The target is a dynein light chain, a small subunit of the dynein motor complex. The site on it combines one face of a helix, rich in polar and charged side chains, with the N-terminal loop and the strand that follows that loop.

Target sequence: MGSSTDRTVTVKSVDMSQEMQSDALEITNRAVEQFTMEKDIAAQIKREFDKKFQPTWHCIVGKSFGSYVTHETRHFIYFYIGNLAVLLFKSG

The binder is an antibody Fv, which starts as: VH: QVQLQQSGPDVVRPGVSVKISCKGSGYTFNKLTIHWVKQSHAKSLEWIGVILIAKDETKYNQKFKGKAAITVDKSSSTAYLELARLTSEDSAIYYCASSYGYSAMEYWGQGTSVTVSS VL: DIVLTQSPATLSVTPGDSVSLSCRASQTVELMLHWYQQKSHESPRLLIKYALLLASGIPSRFSGSGSGTDFTLSINSVETEDFGMYFCQQNYSSPLTFGAGTKLELK

All structures here are computed, and every verdict on binding comes from a prediction about the interface, with nothing measured. Numbering is sequential along each chain. Binder residues are marked VH or VL, and unmarked residues belong to the target.

In the starting model, VL Y50 lies against S22, L25 and E26 on the helix, while VL K49 forms a salt bridge with E26. Farther along, VH Y100 meets R30 and VH L52 meets E33. VL M32 and VL Y92 touch V9 and T8, respectively.

## Design 1: VH L52I

With VH L52I in CDR-H2, the modelled interface improves. Isoleucine rests against E33 as leucine did, but VH K55 and VH Y102 now reach E33 too, and VH E57 gains a hydrogen bond to S4. Branching closer to the backbone may settle the surrounding loops. This design becomes the current lead.

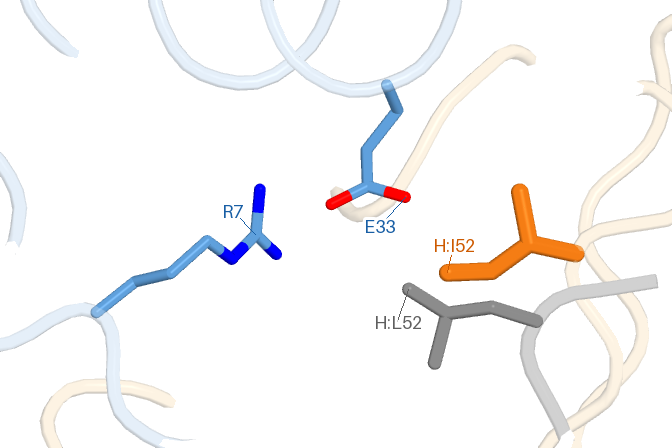
VH L52I beside R7 and E33, with the old side chain gray, the new one orange and target residues blue. These views use one predicted model apiece and draw its polar contacts as dashes; the text counts only contacts that most of the models share.

## Design 2: VL L52A

VL L52A in CDR-L2 is expected to reduce affinity sharply. Leucine covers Q18 and E19, whereas alanine reaches only Q18. The binder shifts, gaining hydrogen bonds to Q18 and E26 but pulling VH I52 and VH K55 off E33. The cost of a shorter side chain thus seems to spread to the other chain, and the mutation is dropped.

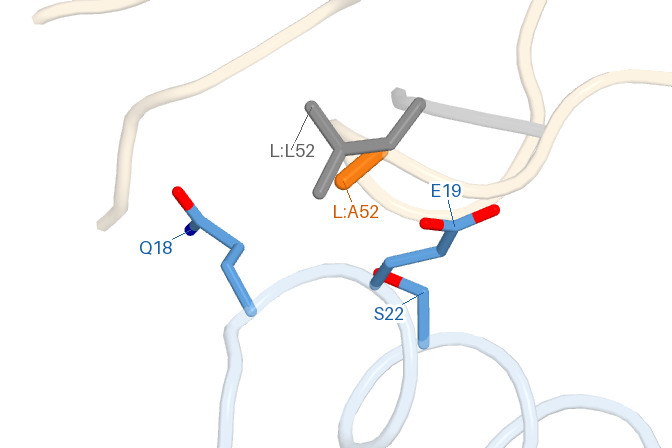
VL L52A with Q18, E19 and S22.

## Design 3: VH Y100L + VH Y102I

The CDR-H3 pair VH Y100L + VH Y102I is expected to give a weaker binder. VH L100 lies against R30, which the tyrosine only grazed. VH I102 keeps E33 and bonds to N29 through its backbone, but gives up R7. Hydrogen bonds to S4 and Q18 also disappear, perhaps outweighing the gains. The current lead stands.

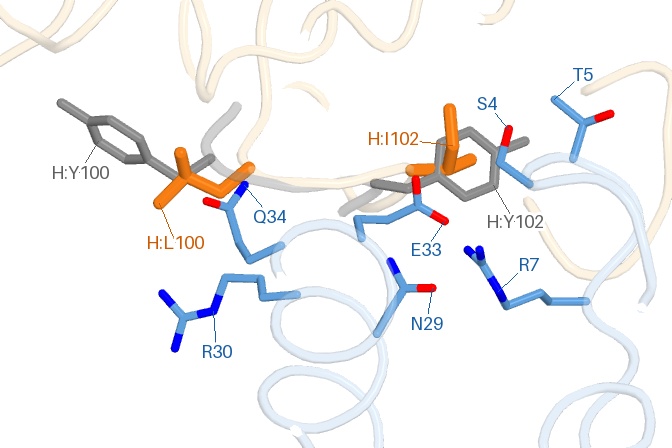
VH Y100L + VH Y102I near R7, N29, R30 and E33.

## Design 4: VH Y100F + VL L52A

Under VH Y100F + VL L52A, the modelled interface deteriorates. VH F100 settles against R30 and makes a backbone hydrogen bond to N29, while VL A52 again loses E19. The setback is smaller than with VL L52A alone, suggesting that phenylalanine offsets part of it. Neither mutation is kept from this design.

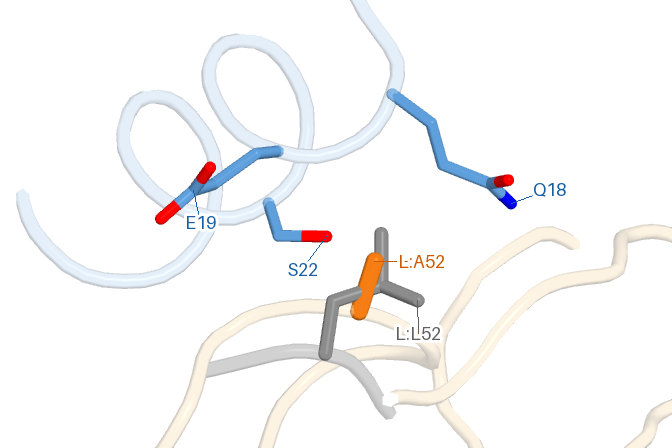
VL L52A next to Q18, E19 and S22.

## Design 5: VH G101A + VL Y50K

VH G101A + VL Y50K is expected to be a much weaker binder, and is set aside. No reliable pose emerges, so the new contacts are unknown. Lysine removes the ring that spans S22, L25 and E26, and alanine may restrict CDR-H3 where glycine skirts R30 and E33. Either could be responsible.

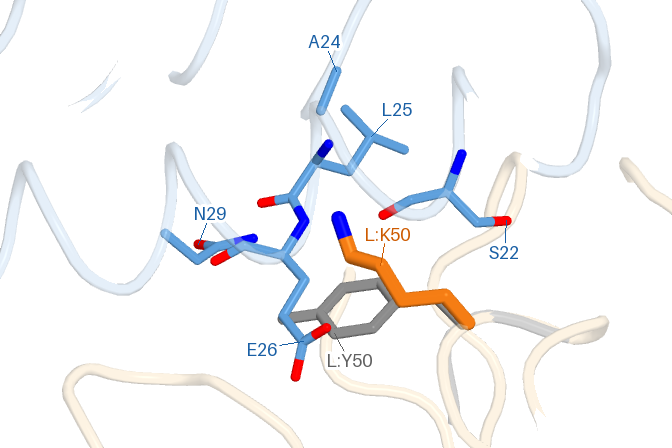
VL Y50K laid onto the earlier pose, with S22, L25, E26 and N29.

## Design 6: VH E57Y + VL Y50S

Combining VH E57Y + VL Y50S is expected to reduce affinity greatly. The glutamate that bonds to S4 gives way to a bulky ring, while serine is probably too short to cover the helix as VL Y50 does. The binder cannot be placed with confidence, and the current lead stays.

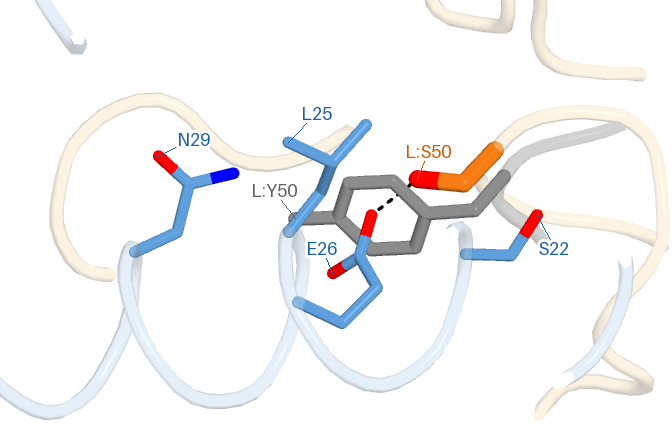
VL Y50S with S22, L25, E26 and N29.

## Design 7: VL E30Y + VL Y50K

With VL E30Y + VL Y50K, the modelled interface deteriorates severely. Again the pose is uncertain, and the pair is discarded. VL E30 in CDR-L1 only brushes V9, T10 and V11, so suspicion falls mainly on the loss of VL Y50, although a paired change cannot prove it.

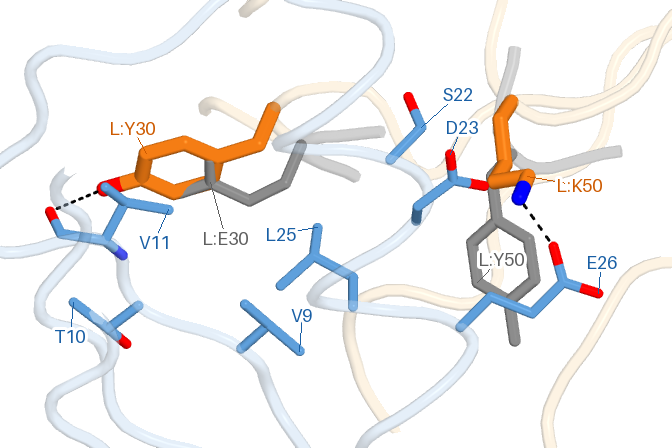
VL E30Y + VL Y50K near V9, T10, V11, S22, L25 and E26.

## Design 8: VL Y50S

On its own, VL Y50S is expected to make a far weaker binder. This single change is enough to leave no dependable pose. Serine retains a hydroxyl but lacks the ring, which suggests that broad packing over S22, L25 and E26 is what matters. The tyrosine stays.

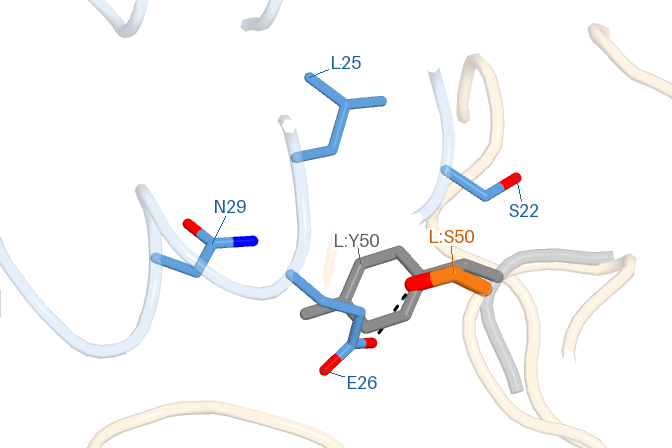
VL Y50S facing S22, L25, E26 and N29.

## Design 9: VH Y100F + VL S94L

VH Y100F + VL S94L is expected to enhance affinity. VH F100 presses against R30 and E33, whose methylene groups suit a nonpolar ring. In CDR-L3, where serine had no lasting contact, VL L94 touches D6 and T8 and pairs its backbone with that of D6.

The pose shifts, bringing VH Y102 onto T8 as VH I52 and VH K55 leave E33. Both mutations add contacts, so neither takes sole credit, and both enter the current lead.

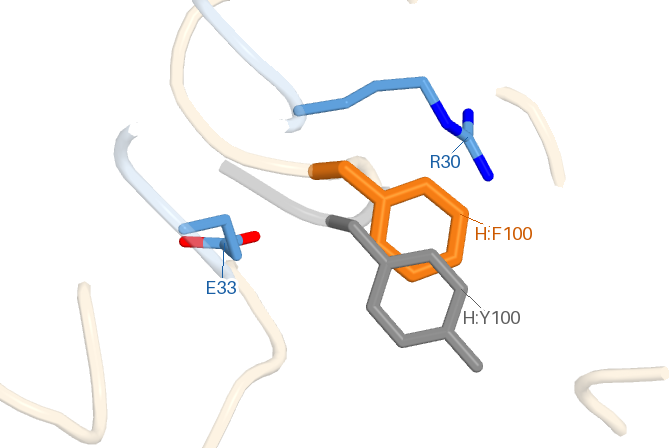
VH Y100F with R30 and E33, the old binder laid onto the new pose.

## Design 10: VL Y50D + VL L94K

For VL Y50D + VL L94K, the expected result is a much weaker binder, with no trustworthy pose. Aspartate would put a negative charge near E26 in place of the ring, and lysine would put a positive one where leucine covers D6 and T8. Earlier results suggest that losing the ring could suffice. Both are rejected.

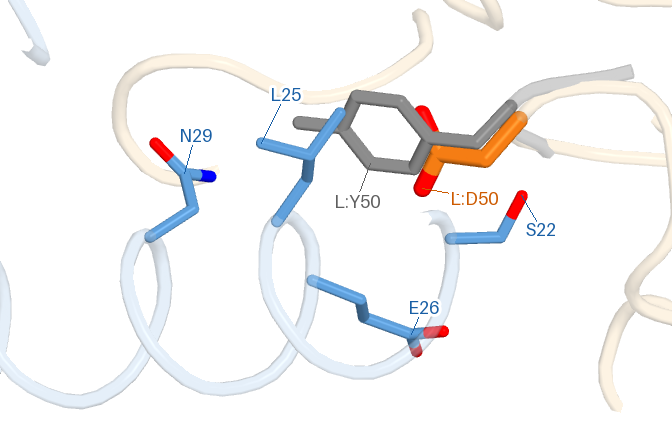
VL Y50D among S22, L25, E26 and N29.

## Design 11: VH Y102I + VL Y92N

With VH Y102I + VL Y92N, the modelled interface improves greatly. VL N92 gives up the tyrosine's contacts with R7, but lies against V9 and hydrogen-bonds to its backbone, a role well suited to a short amide. As the pose shifts, VL E30 engages V9 and the backbone of V11, and VL L31 reaches L25.

VH I102 only skims N29 and E33, losing the tyrosine's packing on T8 and I81. The visible gains are in VL, though the two effects are not separated here. This becomes the current lead.

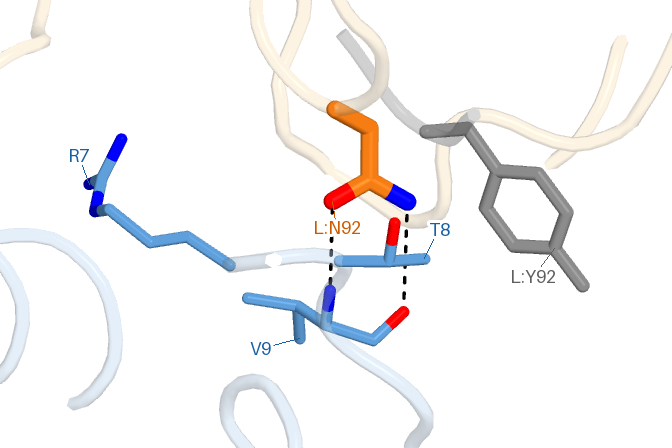
VL Y92N beside R7, T8 and V9.

## Design 12: VH A104G + VL L52A

VH A104G + VL L52A is expected to be a stronger binder, and takes over as the current lead. VH position 104 has no stable target contact before or after, but glycine may let CDR-H3 relax. In the shifted pose, VH F100 gains E33 and a backbone bond to N29, and VH I102 closes on N29, while VL E30 loses its V9 contact and its bond to V11.

Why is VL A52 tolerated now? The leucine had already lost E19 and touched only Q18, which alanine also reaches, so trimming it probably costs less than before.

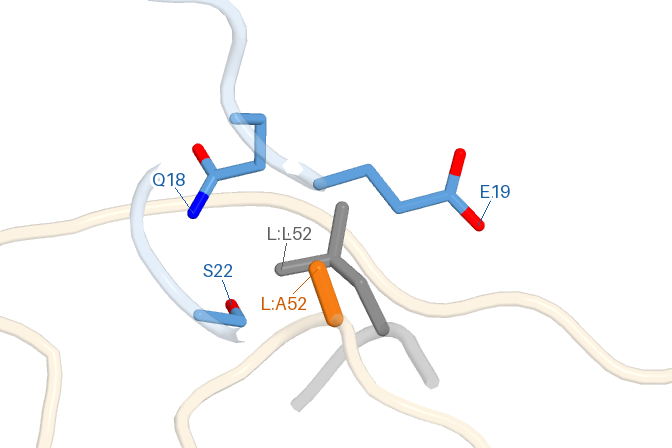
VL L52A alongside Q18, E19 and S22.

## Design 13: VL S93I

VL S93I is expected to leave affinity about unchanged. Serine has no persistent partner, and isoleucine picks up G2. Contact with a probably mobile chain end may be worth little, and the current lead keeps its serine.

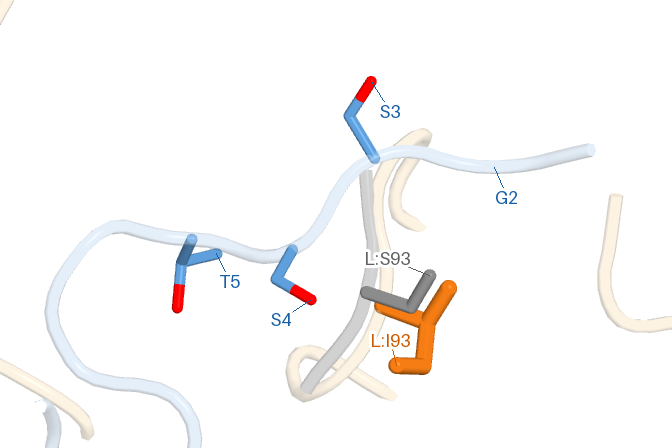
VL S93I near G2, S3, S4 and T5.

## Design 14: VH F100N + VL Y50S

After VH F100N + VL Y50S, the modelled interface deteriorates markedly. Both positions keep their backbone hydrogen bonds, but VH N100 no longer covers R30 and E33, and VL S50 loses the packing on S22 and L25 and the bond to N29. The salt bridge from VL K49 to E26 also breaks. Small polar groups apparently cannot replace these rings, and the pair is dropped.

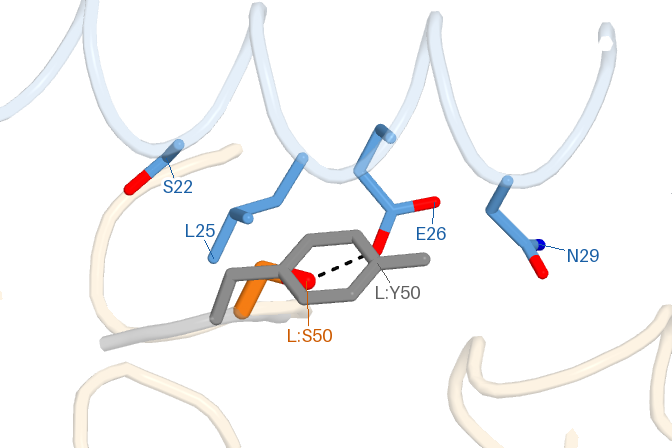
VL Y50S against S22, L25, E26 and N29.

## Design 15: VH F100L + VL N92Q

VH F100L + VL N92Q is expected to reduce affinity. VL Q92 reproduces asparagine's contacts with T8 and V9, while VH L100 holds N29 and E33 but loses R30. That loss is a plausible cause, though the longer glutamine may carry its own cost. The current lead remains.

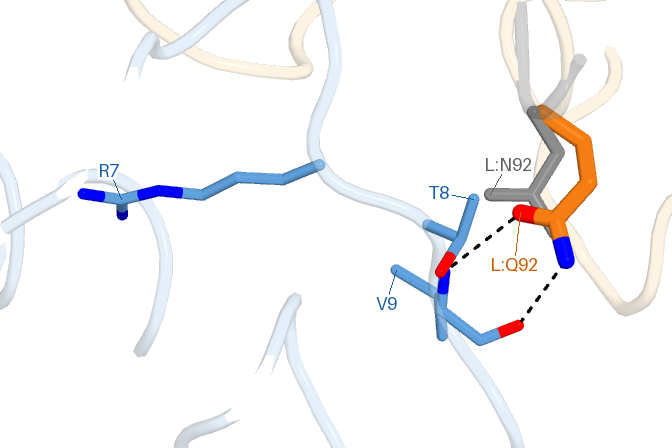
VL N92Q with R7, T8 and V9.

## Design 16: VH S103K + VL N92L

VH S103K + VL N92L is expected to yield a far weaker binder, and no reliable pose is found. Leucine's side chain cannot hydrogen-bond to the V9 backbone. Lysine, replacing a serine that hardly reaches E26 and N29, may crowd the helix or repel R30. Neither is carried forward.

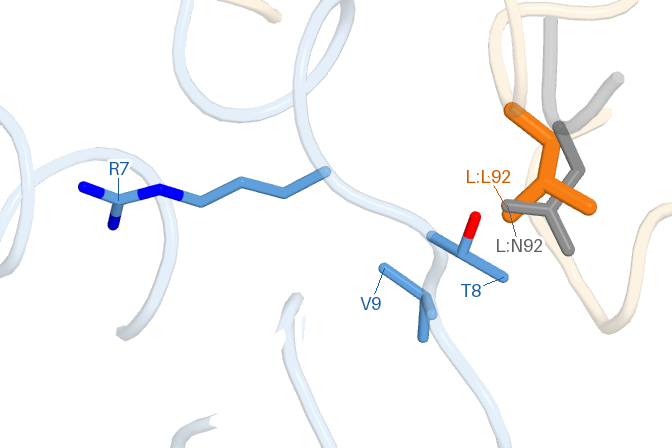
VL N92L next to R7, T8 and V9.

## Design 17: VH F100T + VL Y50N

Introducing VH F100T + VL Y50N is expected to reduce affinity steeply. VH T100 makes no lasting contact, and nearby VH I102 loses I81 and its bond to N29. VL N50 still bonds to S22 and E26 but no longer covers L25 or E26. Lost aromatic surface again seems the likely cause, and the current lead holds.

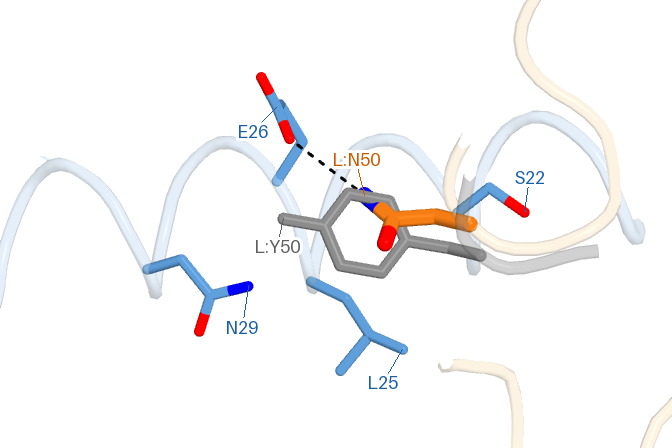
VL Y50N with S22, L25, E26 and N29.

## Design 18: VH S103E + VL L96F

With VH S103E + VL L96F, the modelled interface deteriorates badly. VH E103 forms a salt bridge with R30 but sits close to the like-charged E26, and VH F100 loses its hold on N29, R30 and E33. VL F96 finds no steady partner where leucine grazed S4. The new salt bridge appears not to repay the disruption, so the pair is rejected.

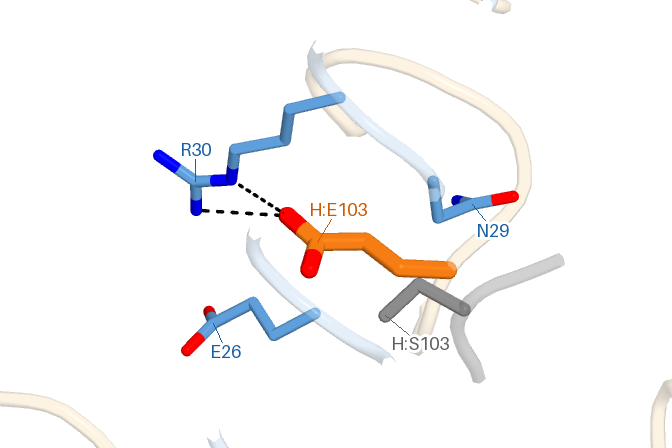
VH S103E near E26, N29 and R30.

## The final lead and what the target wants

Design 12 is the best overall and is expected to be a much stronger binder than the start. It carries VH L52I + VH Y100F + VH Y102I + VH A104G + VL L52A + VL Y92N + VL S94L.

Final sequence: VH: QVQLQQSGPDVVRPGVSVKISCKGSGYTFNKLTIHWVKQSHAKSLEWIGVIIIAKDETKYNQKFKGKAAITVDKSSSTAYLELARLTSEDSAIYYCASSFGISGMEYWGQGTSVTVSS VL: DIVLTQSPATLSVTPGDSVSLSCRASQTVELMLHWYQQKSHESPRLLIKYAALLASGIPSRFSGSGSGTDFTLSINSVETEDFGMYFCQQNNSLPLTFGAGTKLELK

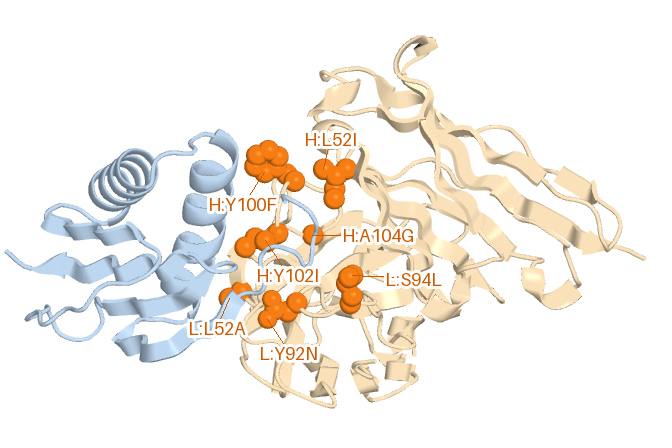
The final complex, with the target pale blue, the binder pale orange and side chains that differ from the start as orange spheres.

The predictions favor two aromatic rings on the helix. The clearest case is tyrosine at VL 50, which covers S22, L25 and E26 and hydrogen-bonds to E26 and N29. Phenylalanine at VH 100 covers R30 and E33, supported by VH I102 against R7, N29 and I81. Along the strand they favor a short amide at VL 92 that bonds to the V9 backbone, with nonpolar VL M32 on V9 and VL L31 nearby on Q21 and L25. Salt bridges from VL K49 to E26 and from VH K59 to D6 round out the modelled interface.

They disfavor small polar or charged residues at VL 50. On the weaker evidence of paired mutations, they also disfavor nonaromatic residues at VH 100, leucine or glutamine in place of VL N92, and a long charged side chain at VH 103, where the oppositely charged E26 and R30 lie close together. Alanine at VL 52 is favored only in the later pose, together with glycine at VH 104, so a rejected mutation can merit another look once the binder has moved.